# Editing a minibinder against a bacterial ketosteroid isomerase-like protein

Target, a bacterial ketosteroid isomerase-like protein: MHPNAALIERFYAAFAARDAAGMTACYHPEIVFSDPVFGELRGERAGAMWAMLCGRATDLDVRVSGIDAGDRTGRAHWDARYTFTQTGRAVLNQVDATFEFRDGLINRHADSFSFWTWARQALGPTGLLLGWAPPLRAKVSATALRGLEKYMAEQ

Starting minibinder, 86 residues: QNHAHFLTEEEARKLADAFLKQLDDALGAEPDADSEFVKNMSLDQVQEAIKRAYGGPEEELEEVIALAKKNGVDFTMDDVKAALAQ

Co-folded model of the target and the binder:
Amino acid sequence: MHPNAALIERFYAAFAARDAAGMTACYHPEIVFSDPVFGELRGERAGAMWAMLCGRATDLDVRVSGIDAGDRTGRAHWDARYTFTQTGRAVLNQVDATFEFRDGLINRHADSFSFWTWARQALGPTGLLLGWAPPLRAKVSATALRGLEKYMAEQ
Amino acid sequence: QNHAHFLTEEEARKLADAFLKQLDDALGAEPDADSEFVKNMSLDQVQEAIKRAYGGPEEELEEVIALAKKNGVDFTMDDVKAALAQ
């Protein structure tokens, strides 16, 4: 197995165990992470986001598949099942991840998922009806980023 | 004559207001440009959003209908289906 594929496996094994320190140990210090909700997070903010998510979700179930990697790039698919705290609604988020590697660590990590599919599950009727609209995505993103800032200030 | 309409202007306004309240309850009530989009949704925009939901799981559209009814707006699955057939 390629060392970078093993690195991805360790990242998701840590995630499934809610071990945010283990996840962050897989990251290069100059990590750039992105997803549809948080946007782009650099450095320690990326690890803090995972720590926040691991701490909030008492029912988080993470399942990874399709891990593949070479010297420069890698990919995986993962499903997250959890309760969205703000609404109490059940979410199944189906995520495609891509990775780039530097010095034996993940230095870029991009998660991709349908914002509309996530929004209709997490937000119910409002997400179903408005989740296609850029203003809703912007509001959700701003709320998530404020939550991360608050989390980091409290640590 | 446009037979695709199943809501009045007033009913669409009531629904947009209900959507804004749900959004504020879930994400916080910060007045901003994003809230102005919801406040200013036209009849056609509200109806198109509901029609778009018809292509998804039926239980999700049933939640929309229940929310509408709670806010004094009655329409049915058949109303949406009829509007799509036009």
């Amino acid at each position: 197995m390629h060392p970078n594929a093993a690195l991805i496996e360790r990242f998701y094994a840590a995630f499934a165990a809610r071990d945010a320190a283990g996840m962050t140990a897989c990251y290069h210090p100059e990590i750039v992470f992105s997803d549809p909700v948080f946007g782009e997070l650099r450095g320690e903010r990326a690890g803090a986001m995972w720590a926040m998510l691991c701490g909030r979700a008492t029912d988080l179930d993470v399942r990874v598949s399709g891990i593949d990697a070479g010297d420069r790039t890698g990919r995986a698919h993962w499903d997250a099942r959890y309760t969205f705290t703000q609404t109490g609604r059940a979410v199944l988020n189906q995520v495609d991840a891509t990775f780039e590697f530097r010095d034996g660590l993940i230095n870029r990590h991009a998660d991709s998922f349908s914002f509309w599919t996530w929004a209709r599950q997490a937000l119910g009727p409002t997400g179903l009806l408005l989740g296609w609209a850029p203003p809703l995505r912007a509001k959700v993103s701003a709320t998530a980023l404020r939550g991360l800032e608050k989390y980091m200030a409290e640590q | 004559q446009n037979h695709a309409h199943f809501l009045t202007e007033e009913e669409a306004r009531k629904l947009a207001d209900a959507f804004l309240k749900q959004l504020d309850d879930a994400l916080g009530a910060e007045p901003d440009a994003d809230s102005e989009f919801v406040k200013n949704m036209s009849l056609d925009q509200v109806q198109e959003a509901i029609k778009r939901a018809y292509g998804g799981p039926e239980e999700e559209l049933e939640e929309v209908i229940a929310l509408a009814k709670k806010n004094g707006v009655d329409f049915t699955m058949d109303d949406v289906k009829a509007a799509l057939a036009q």

The site is largely helical. Target residues P125, L128, L129, L130, W132, P135 and L136 form a nonpolar surface interrupted by the hydroxyl of T126, while the target's R89, R120 and K139 supply positive charge. Every binding verdict here is computed from a predicted structure, with nothing measured.

## 1. Design with Q22E

Binder Q22, in helix 1, hydrogen-bonds to target T126. Is binding worse or better with Q22E?

Prediction: Neither; about unchanged. The glutamate only grazes T126, which suggests that the original hydrogen bond contributes little. The starting design remains the running best.

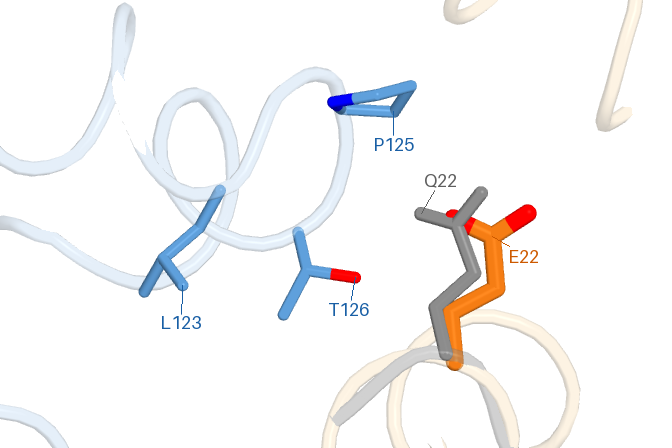
Q22E beside target L123, P125 and T126, with the old side chain gray, the new one orange and target residues blue. In every panel, a dashed line is a polar contact in that particular model; the description keeps to bonds found in a majority of the models.

## 2. Design with F19L

Binder F19, in helix 1, rests against target L129 and makes a backbone hydrogen bond to target T126. Is binding enhanced by F19L?

Prediction: Yes, greatly enhanced. Leucine keeps the hydrogen bond and nestles among target P125, T126, L129 and L130, while binder L27 gains contact with target T143. A compact, branched side chain probably fits this surface better than a flat ring. F19L is carried forward.

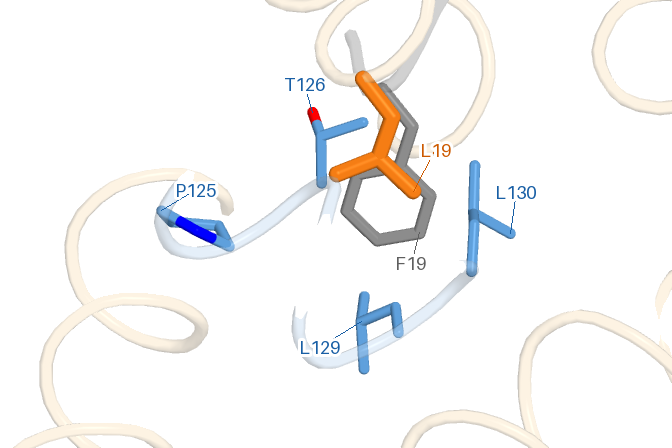
F19L with target P125, T126, L129 and L130.

## 3. Design with L19R

Binder L19 now touches target P125, T126, L129 and L130. Does L19R compromise recognition of the target?

Prediction: Yes, recognition is compromised. Arginine hydrogen-bonds to T126 and still meets L129, but loses P125 and L130. Contacts also shift elsewhere, including a new salt bridge from binder D24 to target K139. A long, charged side chain seems a poor substitute for leucine's close nonpolar fit, and L19 stays.

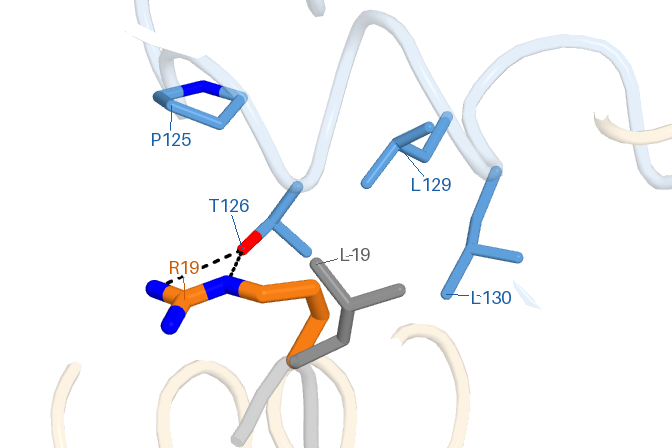
L19R with target P125, T126, L129 and L130.

## 4. Design with E60A

Binder E60, in helix 4, lies against target R120 and forms a salt bridge with it. Is binding worse or better with E60A?

Prediction: Neither; about unchanged. Alanine touches target L128, and binder P57 comes into contact with R120. Either the salt bridge is worth little or these contacts make up for it. The running best keeps E60.

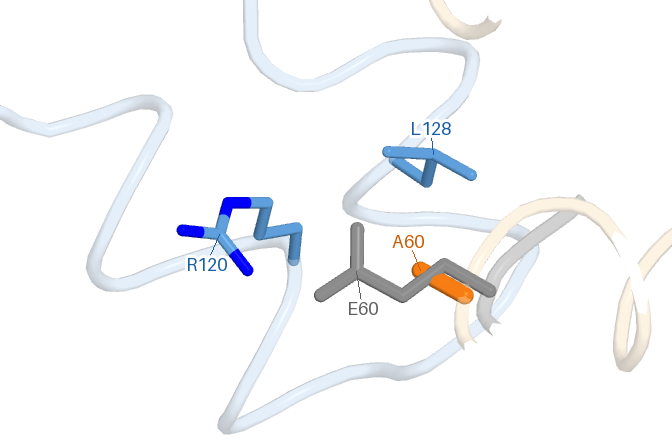
E60A with target R120 and L128.

## 5. Design with I50L

Binder I50, in helix 3, leans on target L129. Is binding enhanced by I50L?

Prediction: No, essentially unaltered. Leucine meets the same target residue. The two side chains share their size and nonpolar character, so the difference in branching apparently matters little. I50 stays.

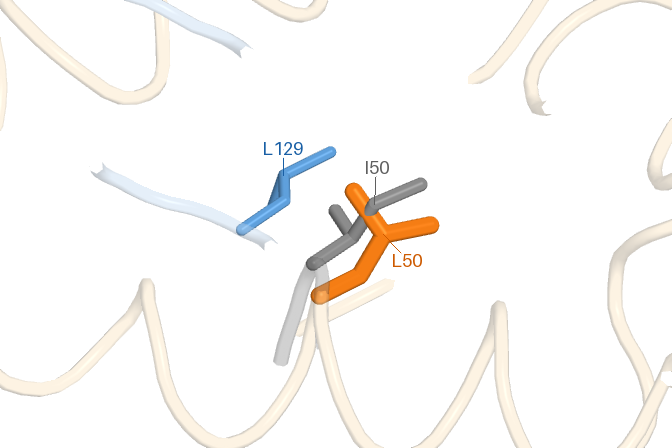
I50L with target L129.

## 6. Design with E62D

Binder E62, in helix 4, has no consistent contact with the target. Does E62D compromise recognition?

Prediction: No, recognition is essentially unaffected. Aspartate also stays clear of the target and preserves the charge, which probably explains the tolerance. Binder L27 loses contact with target T143 at no evident cost. The edit is not kept.

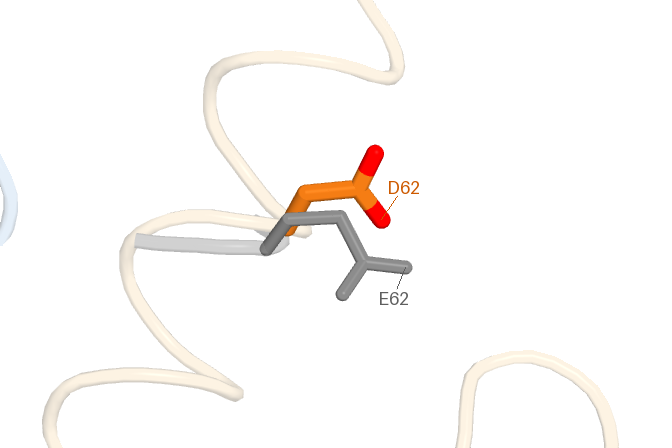
E62D, with no target residue near enough to draw.

## 7. Design with L19N

Binder L19 sits among target P125, T126, L129 and L130, with a backbone hydrogen bond to T126. Is binding worse or better with L19N?

Prediction: Much worse. Asparagine adds hydrogen bonds to T126 but gives up P125 and L130, and binder Q22 loses its hydrogen bond to T126. Asparagine is close to leucine in size, so polarity is the likely problem: burying an amide strips away water, a cost that new hydrogen bonds may not repay. L19 stays.

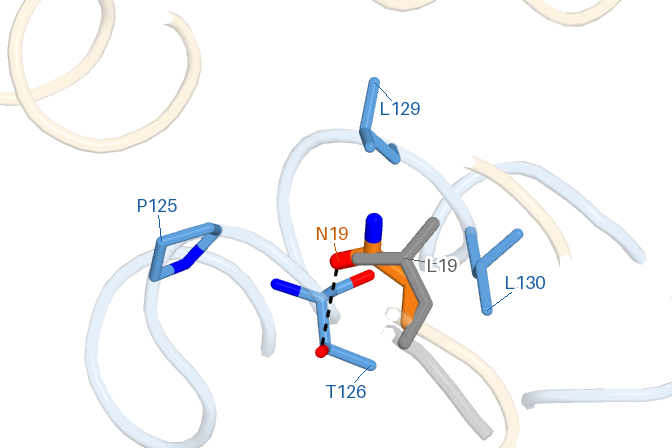
L19N with target P125, T126, L129 and L130.

## 8. Design with G28Q

Binder G28, in the loop after helix 1, only brushes target K139 in the running best. Is binding enhanced by G28Q?

Prediction: No, essentially unaltered. Glutamine makes only glancing contact with target Q86. Binder D24 and E30 gain polar contacts with target K139, as does binder Q22 with the backbone of target T126. These bring no net benefit, perhaps because water competes for the same groups. G28 stays.

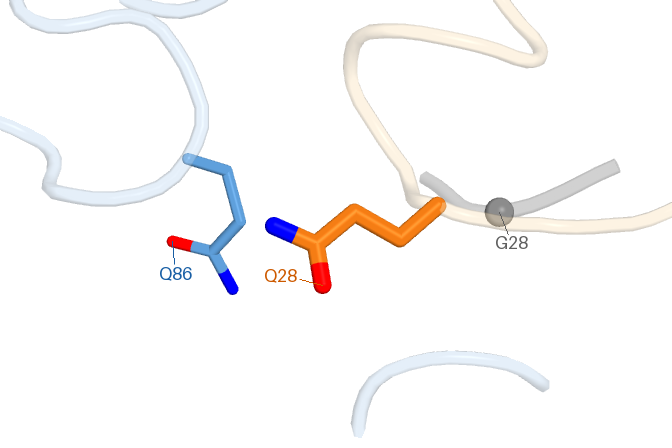
G28Q with target Q86.

## 9. Design with A53G

Binder A53, in helix 3, rests on target L128. Does A53G compromise recognition?

Prediction: No, recognition improves. Glycine itself scarcely reaches target L128 and L129, but binder L61 now meets L128 and binder P57 meets target R120. Although glycine usually destabilizes helices, removing the methyl group may let the neighboring segment settle against the target. A53G joins F19L in the running best.

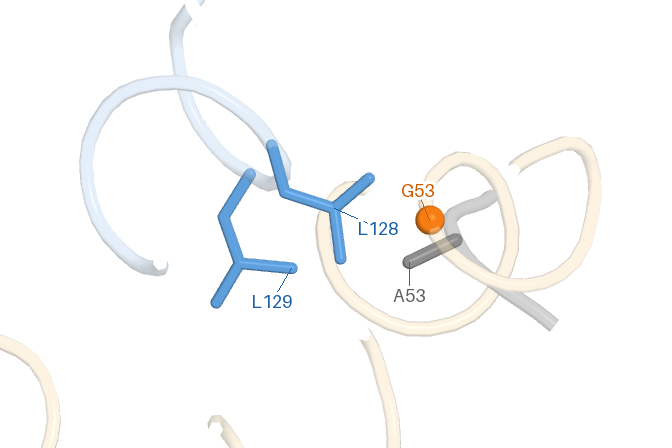
A53G with target L128 and L129.

## 10. Design with I50F

Binder I50 contacts target L129 from helix 3. Is binding worse or better with I50F?

Prediction: Much worse. Phenylalanine still touches L129. Elsewhere, binder Q22 and P57 lose target P125 and R120, respectively, while binder D24 and F37 gain target K139 and L130. These exchanges do not clearly explain so large a drop. Since leucine is tolerated here, the ring may simply be too bulky. I50 stays.

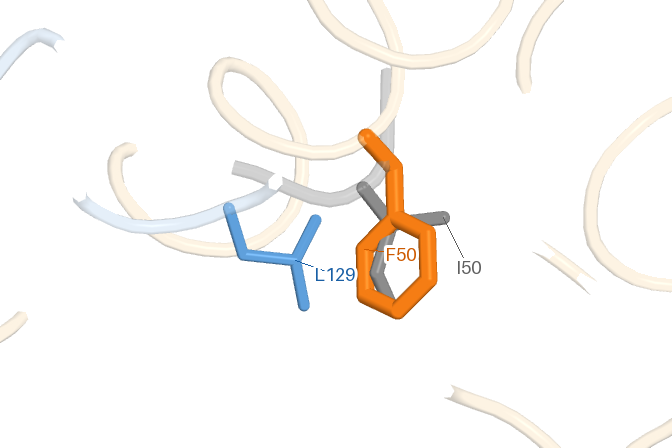
I50F with target L129.

## 11. Design with E60M

Binder E60 still forms its salt bridge with target R120. Is binding enhanced by E60M?

Prediction: No, diminished. Methionine lies along target R120, G124 and L128, without the salt bridge. Lost charge is unlikely to be the whole reason, because alanine is tolerated, albeit in a design without A53G. A long nonpolar side chain may sit awkwardly here despite touching more of the target. E60 stays.

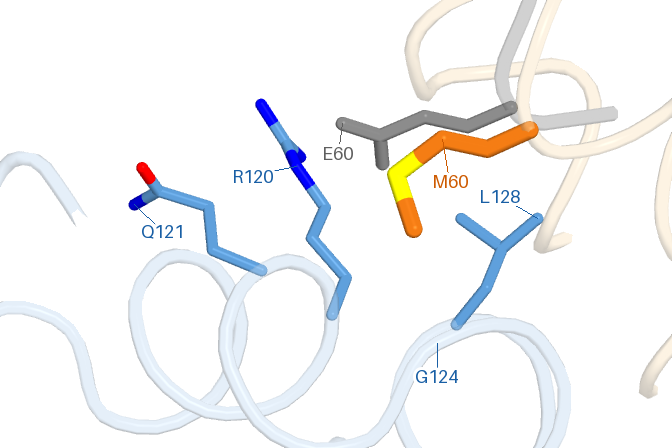
E60M with target R120, Q121, G124 and L128.

## 12. Design with D34F

Binder D34, in helix 2, touches target P135 and K139 and hydrogen-bonds to the backbone of K139. Does D34F compromise recognition?

Prediction: No, recognition improves. Phenylalanine forfeits the hydrogen bond but keeps both neighbors and extends to target L130 and L136. Binder L23 gains target L123, while binder L27 trades target K139 and V140 for target Q86. Covering more nonpolar surface probably outweighs the lost bond. D34F is carried forward.

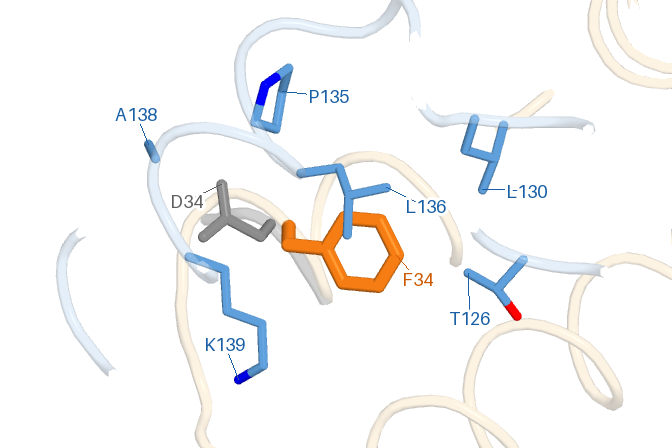
D34F with target T126, L130, P135, L136, A138 and K139.

## 13. Design with L19N

With A53G and D34F in place, binder L19 touches target P125, T126 and L129. Is binding worse or better with L19N in this setting?

Prediction: Much worse. Asparagine again adds hydrogen bonds to T126, this time losing P125 and L129. Binder Q22 loses its bond to the T126 backbone, and binder P57 leaves target R120. The repeated result suggests that this position needs nonpolar contact in either setting. L19 stays.

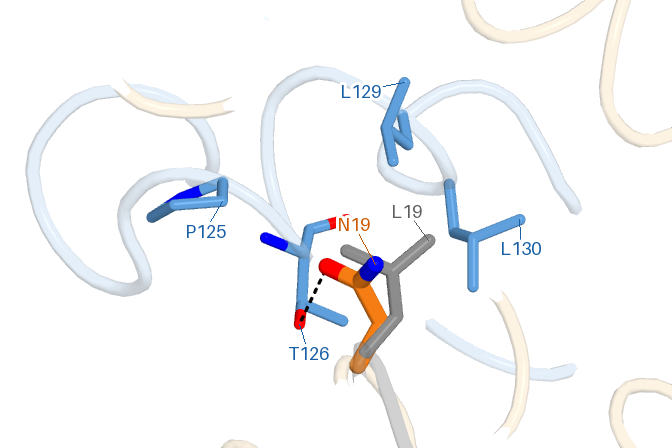
L19N with target P125, T126, L129 and L130.

## 14. Design with L19Y

Binder L19 lies against target P125, T126 and L129 and makes a backbone hydrogen bond to T126. Is binding enhanced by L19Y?

Prediction: No, greatly diminished. Tyrosine keeps the bond and the contacts with T126 and L129 but misses P125, and binder L61 loses target L128. Like the original phenylalanine, this ring seems to have an unsuitable shape for the space. L19 stays.

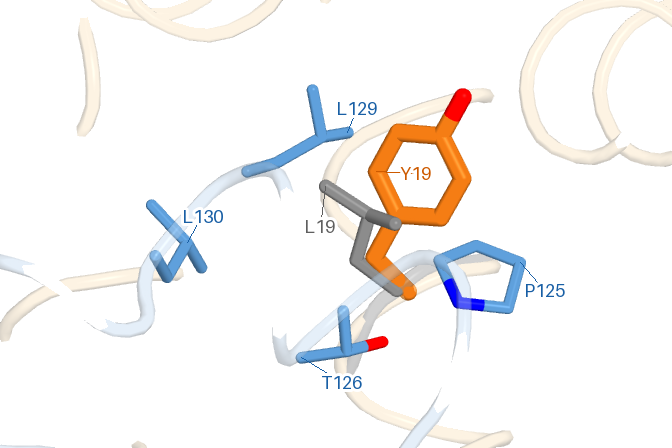
L19Y with target P125, T126, L129 and L130.

## 15. Design with E60D

Binder E60 rests against target R120, pairing with its charge. Does E60D compromise recognition?

Prediction: No, recognition is essentially unaffected. Aspartate preserves the salt bridge and touches target L128. Together with alanine, it suggests that short side chains fit here with or without a charge. The running best keeps E60.

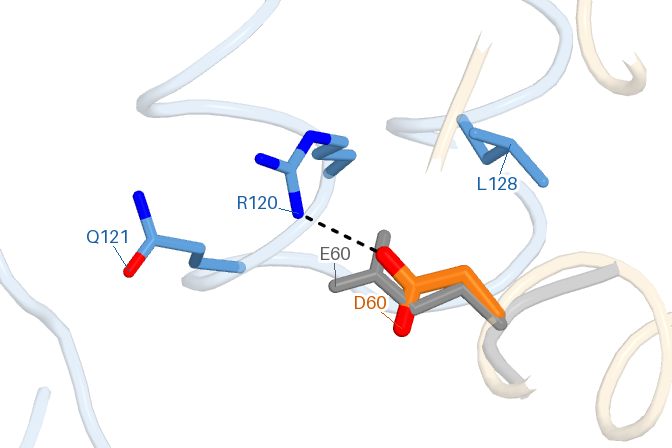
E60D with target R120, Q121 and L128.

## What this target wants from a binder

The best design overall carries F19L, A53G and D34F. It is predicted to bind far better than the start, and its interface is modelled with confidence.

Final sequence: QNHAHFLTEEEARKLADALLKQLDDALGAEPDAFSEFVKNMSLDQVQEAIKRGYGGPEEELEEVIALAKKNGVDFTMDDVKAALAQ

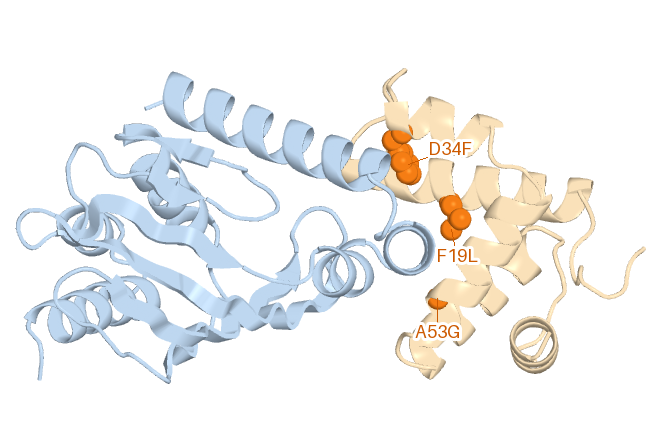
The final complex, with the target pale blue, the binder pale orange and the side chains that differ from the start as orange spheres.

The predictions favor well-fitted nonpolar contact across the target surface from P125 to L136. Binder position 19 does best with leucine, the only residue tried there that engages target P125. Position 34 favors phenylalanine over aspartate, reaching target L130 and L136. Position 50 accepts isoleucine or leucine against target L129, and position 53 favors glycine over alanine, probably to make room for its neighbors.

Polar contacts appear more negotiable. Binder D32, E60 and E63 pair with target K139, R89 or R120 in the final model, but only the E60–R120 bridge is probed by edits, and position 60 also tolerates aspartate or alanine. The edits tried at binder positions 22, 28 and 62 make little predicted difference.

The predictions argue against polar, charged or aromatic residues at binder position 19, phenylalanine at 50 and methionine at 60. Above all, they favor keeping a snug nonpolar fit around target T126 over exchanging it for extra hydrogen bonds.